The target is 4a-hydroxytetrahydrobiopterin dehydratase from Candidatus Kaiserbacteria. The site spans a helical face and the nearby C-terminal tail, and the binder is an antibody Fv.

Target sequence: MKNDWIEVDNTLQKTFALSDFKEALAFTNMVGEIAERLQHHPDICIKDFNKVSIATSTHEEGNIITTKDRDLVDAIDNLNIS

Starting Fv: VH: QVQLKQSDAELVKPGASVKISCKASGYTSTFYVWHWVKQKPEQGLDWIGYIFLETPFTKYNEKFKDKVTLTADKSSSTASMHLNSLTSEDSAVYFCKRAEKKKLYWGQGTTLTVSS VL: DILMTQSHKFMSTSVGDRVSITCKASQDIDNKVAWYQQKPGRSPKVLIYSASNRETGVPDRFTGSGSGTDFTLTISNVQSEDLTDYFCQQTSIFPLTFGVGTKLELK

All structures and binding effects here come from computation, not experiment. Numbering is sequential along each chain; H: and L: mark the heavy and light chains, and target residues have no prefix.

At the outset, CDR-H1 and CDR-H2 cover the helix from Glu23 to Arg37, while CDR-H1, CDR-H3 and CDR-L3 meet the tail around Asn78 to Ser82. Each round modifies the parent, the best design so far.

The first round pairs H:Phe31→Tyr with H:Leu104→Phe, and the variant ranks far worse. In the parent, H:Phe31 of CDR-H1 lies against Ile34, Arg37 and Leu38, while H:Leu104 of CDR-H3 only grazes Asn80. The variant cannot be placed reliably on the target, so contacts offer no explanation.

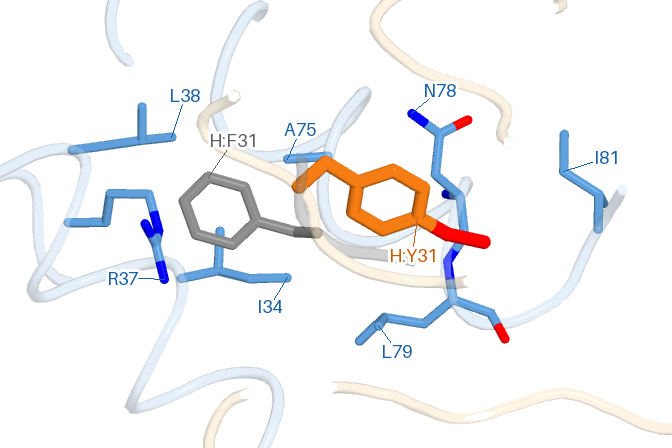
H:Phe31→Tyr near Ile34, Arg37 and Leu38, with the old side chain gray, the new one orange and target residues blue. Here and below, any dashes link polar atoms that lie close in one sampled model; the text counts only contacts that most of the models share.

Round 2 makes H:Glu54→Ala, H:Thr55→Leu and H:Phe57→Tyr in CDR-H2. Predicted binding is improved, and all three pass into the new parent. H:Ala54 gives up a salt bridge to Arg37 but still touches Glu33. H:Leu55 reaches beyond Glu33 to Asn29 and Met30. H:Tyr57 keeps Met30, trades Asn29 for Ala26 and hydrogen-bonds to Glu23. Wider nonpolar coverage and a hydroxyl beside a carboxylate plausibly outweigh the lost ion pair.

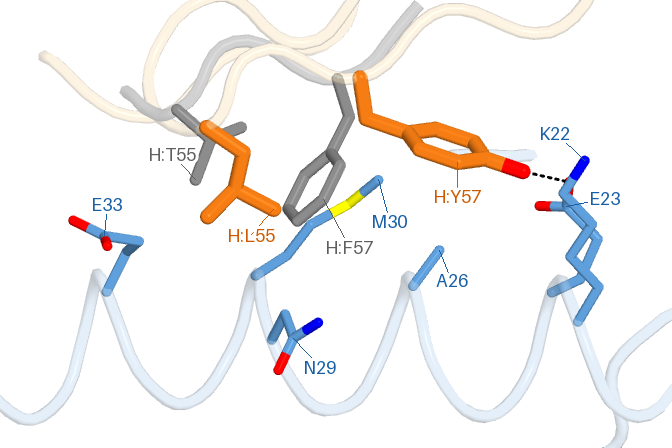
H:Phe57→Tyr and H:Thr55→Leu beside Glu23, Ala26, Asn29, Met30 and Glu33.

With L:Ile93→Val and L:Leu96→Asn in CDR-L3, predicted affinity decreases. L:Val93 sits more firmly against Ser19, but L:Asn96 loses the leucine's contact with Ser82. L:Thr91 also releases Ser82, and H:His35 releases Ile81, suggesting a looser hold on the tail.

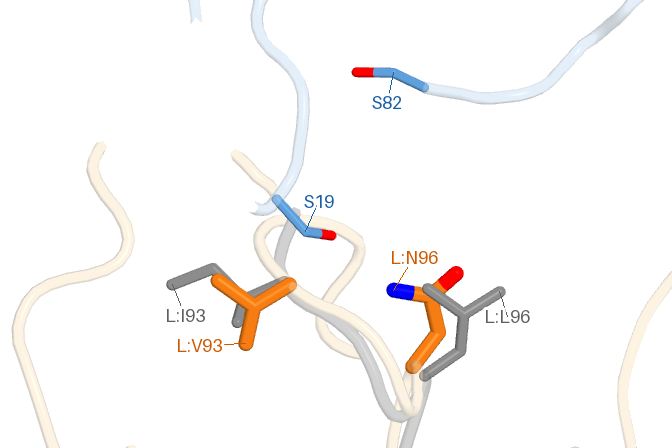
L:Leu96→Asn and L:Ile93→Val with Ser19 and Ser82.

Round 4, H:Phe31→Val with L:Asn31→Gly, is expected to give a weaker binder. The phenyl ring spans Glu33, Ile34 and Arg37, whereas valine reaches only Ile34, probably because it is too short. The CDR-L1 position has little target contact either way. The Fv also shifts, breaking the hydrogen bond from H:His35 to the Asn80 backbone.

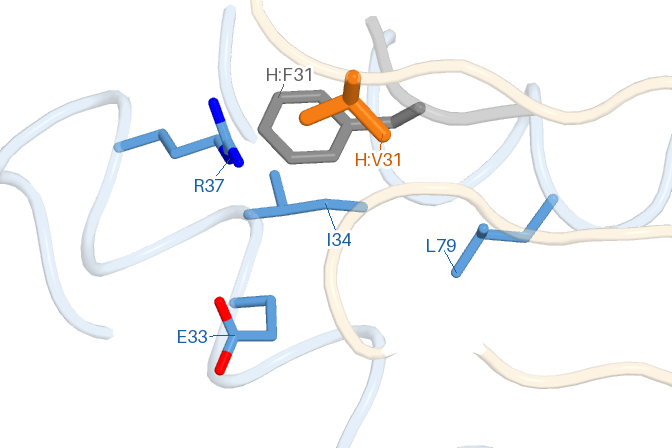
H:Phe31→Val beside Glu33, Ile34 and Arg37.

H:Phe31→Tyr alone ranks worse in round 5. The ring stays on Ile34 and Arg37 but leaves Glu33, and the added hydroxyl finds no hydrogen-bond partner on the target.

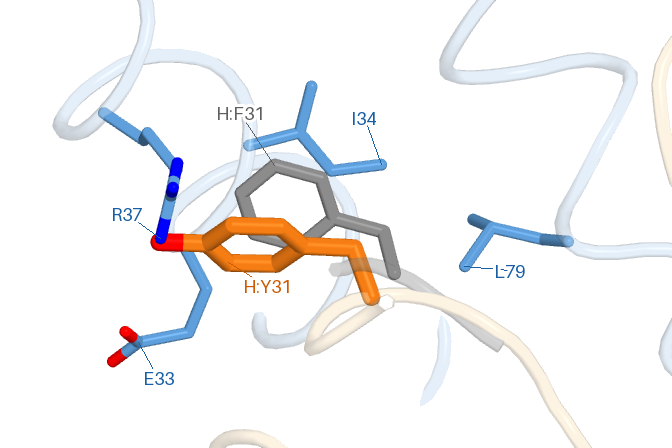
H:Phe31→Tyr with Glu33, Ile34, Arg37 and Leu79.

Round 6 combines H:Phe31→Tyr with H:Thr28→Asp, and predicted affinity increases; both are carried forward. Here the tyrosine covers Glu33, Ile34 and Arg37, as phenylalanine does. Only H:Asp28 distinguishes this variant from the last, yet like the threonine it has no stable target contact. Framework H:Lys74 no longer crowds the like-charged Arg37, so the benefit may be indirect and electrostatic.

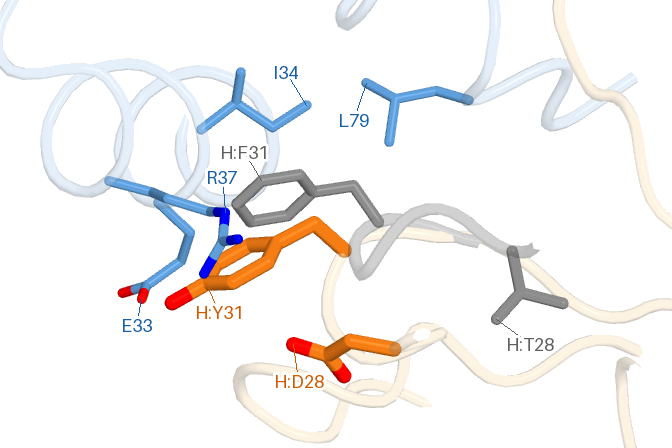
H:Phe31→Tyr and H:Thr28→Asp, shown with Glu33, Ile34 and Arg37.

Next come H:Val33→Pro, H:Pro56→Gly and H:Lys102→Tyr, which sharply reduce predicted binding. H:Pro33 keeps Leu79 but loses Ile81, and position 56 stays clear of the target. Position 102, formerly just brushing Asp77 and Asn78, gains a backbone hydrogen bond to Asn78. However, the bonds from H:His35 to Asn80 and H:Tyr50 to Glu23 disappear. Moving prolines may reshape the loops that support them.

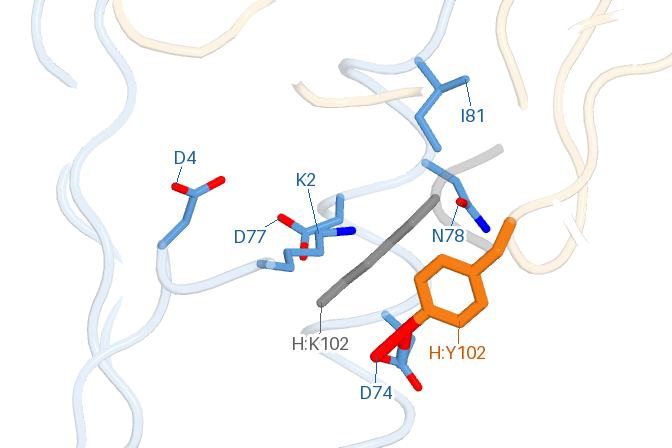
H:Lys102→Tyr near Asp77 and Asn78.

In round 8, H:Tyr31→Gln with H:Ala99→His ranks far below the parent. Glutamine retains only Arg37 of the ring's partners. H:His99 in CDR-H3 hydrogen-bonds to Asn80 but loses the alanine's contact with Asn78, while H:His35 lets go of Asn80 and Ile81. A bulky residue at 99 may displace the tail.

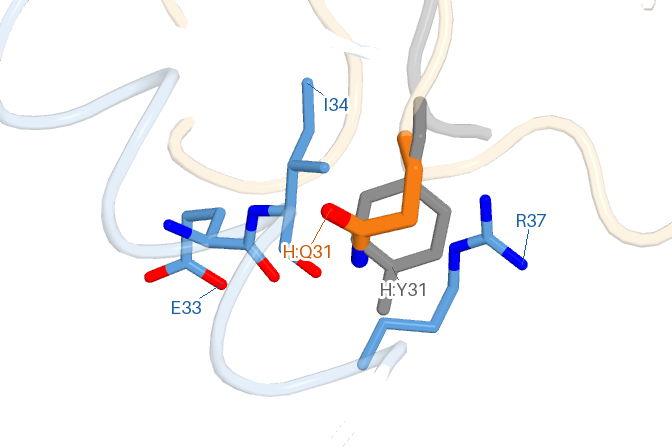
H:Tyr31→Gln facing Glu33, Ile34 and Arg37.

A much weaker binder is expected from H:Tyr31→Gly, H:Tyr32→His and L:Phe94→Glu together. H:His32 preserves contact with Asn78, but glycine leaves the patch around Ile34 nearly bare. L:Glu94 loses the phenylalanine's packing against Ser19 and Glu23 and its backbone hydrogen bond to Ser19. Repulsion from Glu23 may contribute.

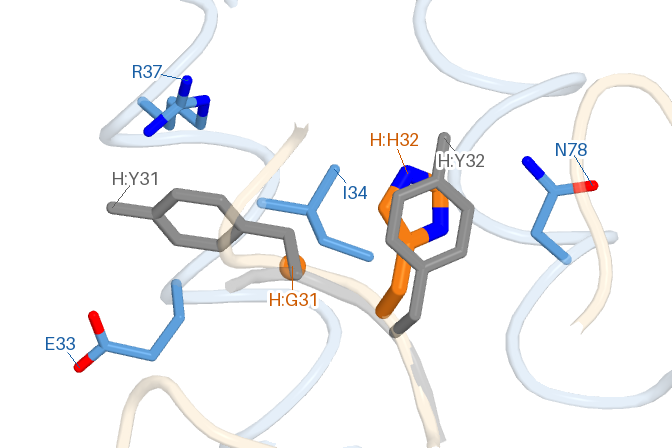
H:Tyr31→Gly and H:Tyr32→His with Glu33, Ile34, Arg37 and Asn78.

Round 10 makes the single substitution H:Leu53→Pro, which ranks better and joins the parent. Neither residue has lasting contact with the target. The gains lie at the target's N-terminus, where H:Lys102 meets Met1 and framework L:Tyr49 lies against Lys2 and hydrogen-bonds to its backbone. Proline may stiffen CDR-H2 and adjust how the Fv sits, though the contacts do not establish this.

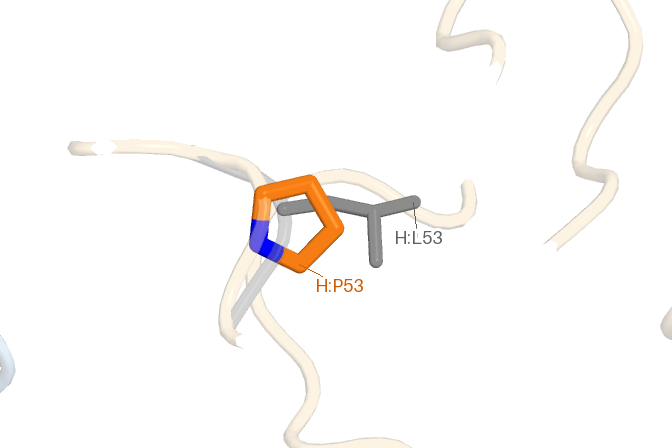
H:Leu53→Pro, with no target residue close enough to be drawn.

Predicted affinity falls steeply with H:Tyr50→Ser and H:Glu100→Pro, and no dependable binding arrangement emerges. In the parent, H:Tyr50 hydrogen-bonds to Glu23 and touches Met30 and Ile81, linking helix and tail. Serine is probably too small for that role, although proline at 100, a position that only skims Asn78, could also distort CDR-H3.

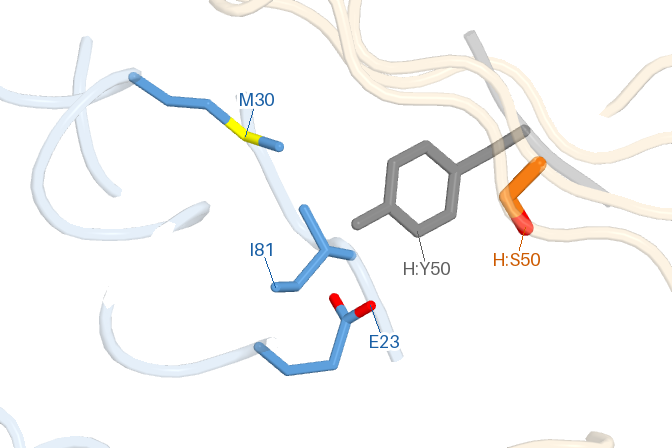
H:Tyr50→Ser laid onto the parent's pose, with Glu23, Met30 and Ile81.

Round 12, H:Phe52→Leu with H:Ala99→Ile, also ranks far worse and leaves the complex uncertain. The parent's H:Phe52 rests on Met30, Glu33 and Leu79, a largely nonpolar surface that leucine may fill less well. Isoleucine may instead crowd Asn78 and Asn80, where alanine fits.

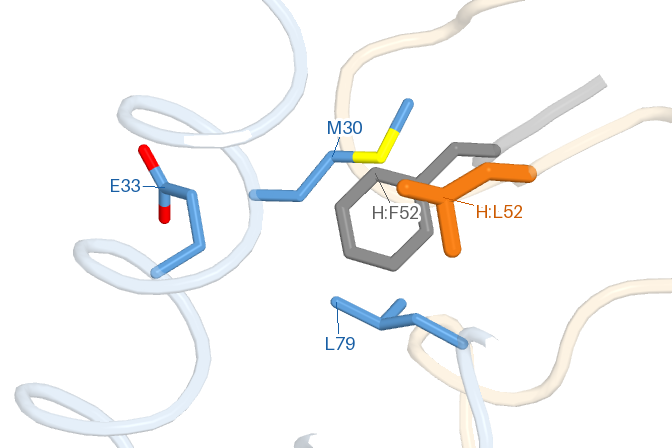
H:Phe52→Leu beside Met30, Glu33 and Leu79.

For H:Tyr31→Gln with H:Lys59→His, predicted binding is essentially unchanged, and the parent is kept. This time glutamine covers Glu33, Ile34 and Arg37, adding hydrogen bonds to Arg37 and the Glu33 backbone. H:His59 replaces a salt bridge to Glu23 with a hydrogen bond. Position 31 evidently need not be aromatic, which casts more suspicion on H:His99 in round 8.

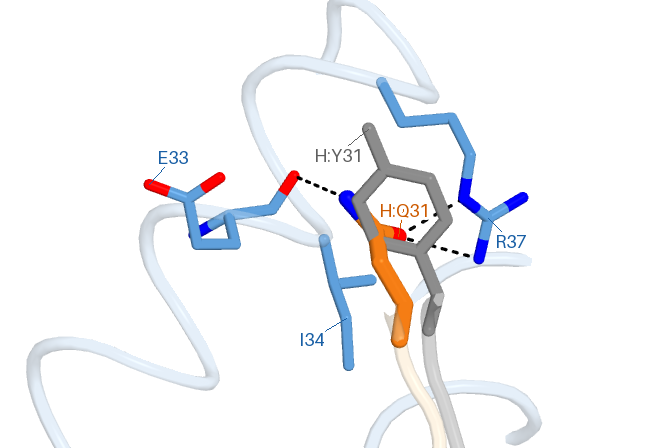
H:Tyr31→Gln with Glu33, Ile34 and Arg37.

Round 14 introduces H:Tyr32→Phe, H:Tyr50→Ile and L:Tyr49→Ile, and predicted binding is greatly reduced. H:Phe32 still meets Asn78. H:Ile50 keeps Ile81 but loses Met30 and, lacking a hydroxyl, the bond to Glu23. L:Ile49 abandons Met1 and Lys2, and L:Phe94 leaves Ser19. The losses at the two isoleucines are the likelier causes.

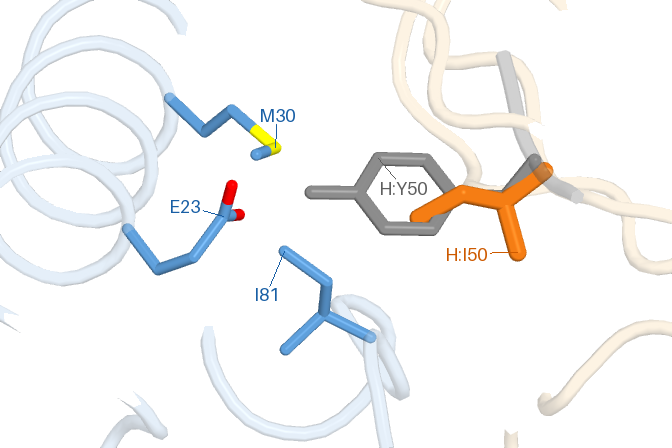
H:Tyr50→Ile with Glu23, Met30 and Ile81.

The combination of H:Tyr57→Glu, H:Lys102→Thr and L:Phe94→Thr ranks far worse, with no credible placement on the target. It removes the ring covering Ala26 and Met30, the ring beside Ser19 and the lysine lying against Met1. It also replaces a hydrogen-bond donor to Glu23 with a carboxylate that would probably repel it.

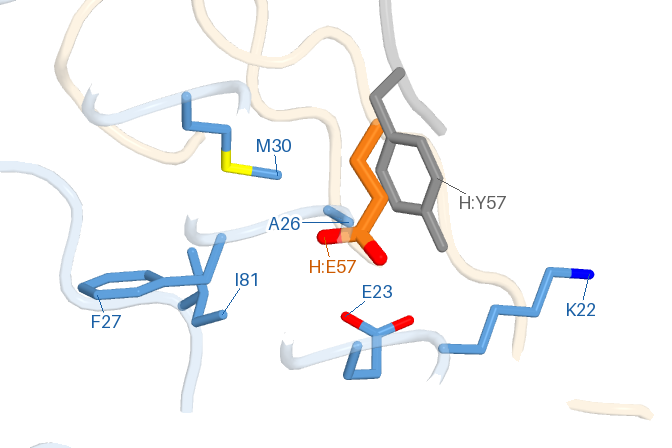
H:Tyr57→Glu laid onto the parent's pose, near Glu23, Ala26 and Met30.

L:Thr56→Tyr in CDR-L2 leaves predicted affinity about level, so it is not adopted. Threonine only brushes Met1, and tyrosine finds no consistent partner, as might be expected at the rim of an interface.

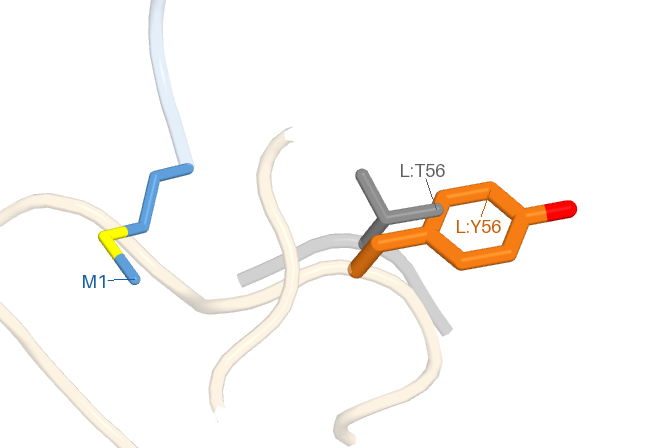
L:Thr56→Tyr near Met1.

The best design is that of round 10, which ranks far better than the start and has a confidently modelled interface. It carries H:Thr28→Asp, H:Phe31→Tyr, H:Leu53→Pro, H:Glu54→Ala, H:Thr55→Leu and H:Phe57→Tyr.

Final Fv: VH: QVQLKQSDAELVKPGASVKISCKASGYDSTYYVWHWVKQKPEQGLDWIGYIFPALPYTKYNEKFKDKVTLTADKSSSTASMHLNSLTSEDSAVYFCKRAEKKKLYWGQGTTLTVSS VL: DILMTQSHKFMSTSVGDRVSITCKASQDIDNKVAWYQQKPGRSPKVLIYSASNRETGVPDRFTGSGSGTDFTLTISNVQSEDLTDYFCQQTSIFPLTFGVGTKLELK

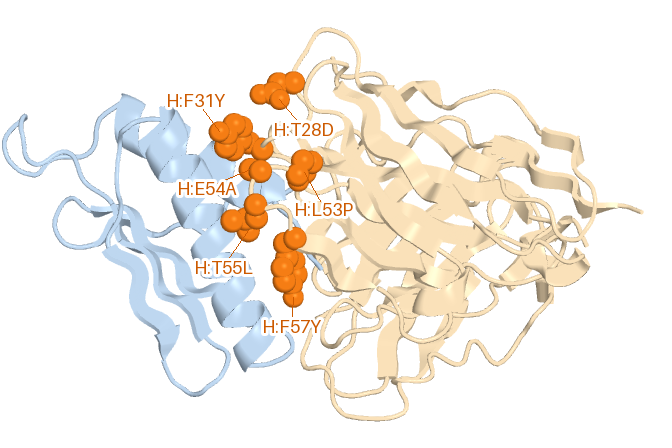
The final complex, with the target pale blue, the binder pale orange and side chains that differ from the start as orange spheres.

On the helix, the predictions favor broad aromatic and aliphatic cover of Met30 from H:Tyr50, H:Phe52, H:Leu55 and H:Tyr57. Glu23 suits hydrogen-bond donors, supplied by those tyrosines and H:Lys59. The patch around Ile34 calls for a long side chain at H:31, such as tyrosine accompanied by H:Asp28, with glutamine a possible alternative. H:Pro53 helps without touching the target.

At the tail, the predictions favor H:Val33 against Leu79 and Ile81, H:His35 bonded to the Asn80 backbone, a small residue at H:99 and leucine at L:96. The rings of L:Phe94 and L:Tyr49 hold the edges at Ser19 and the N-terminus. Designs fare worse with acids beside Glu23, bulk at H:99, very short residues at H:31 or smaller replacements for the CDR-H2 rings, although each of these is seen only alongside other substitutions.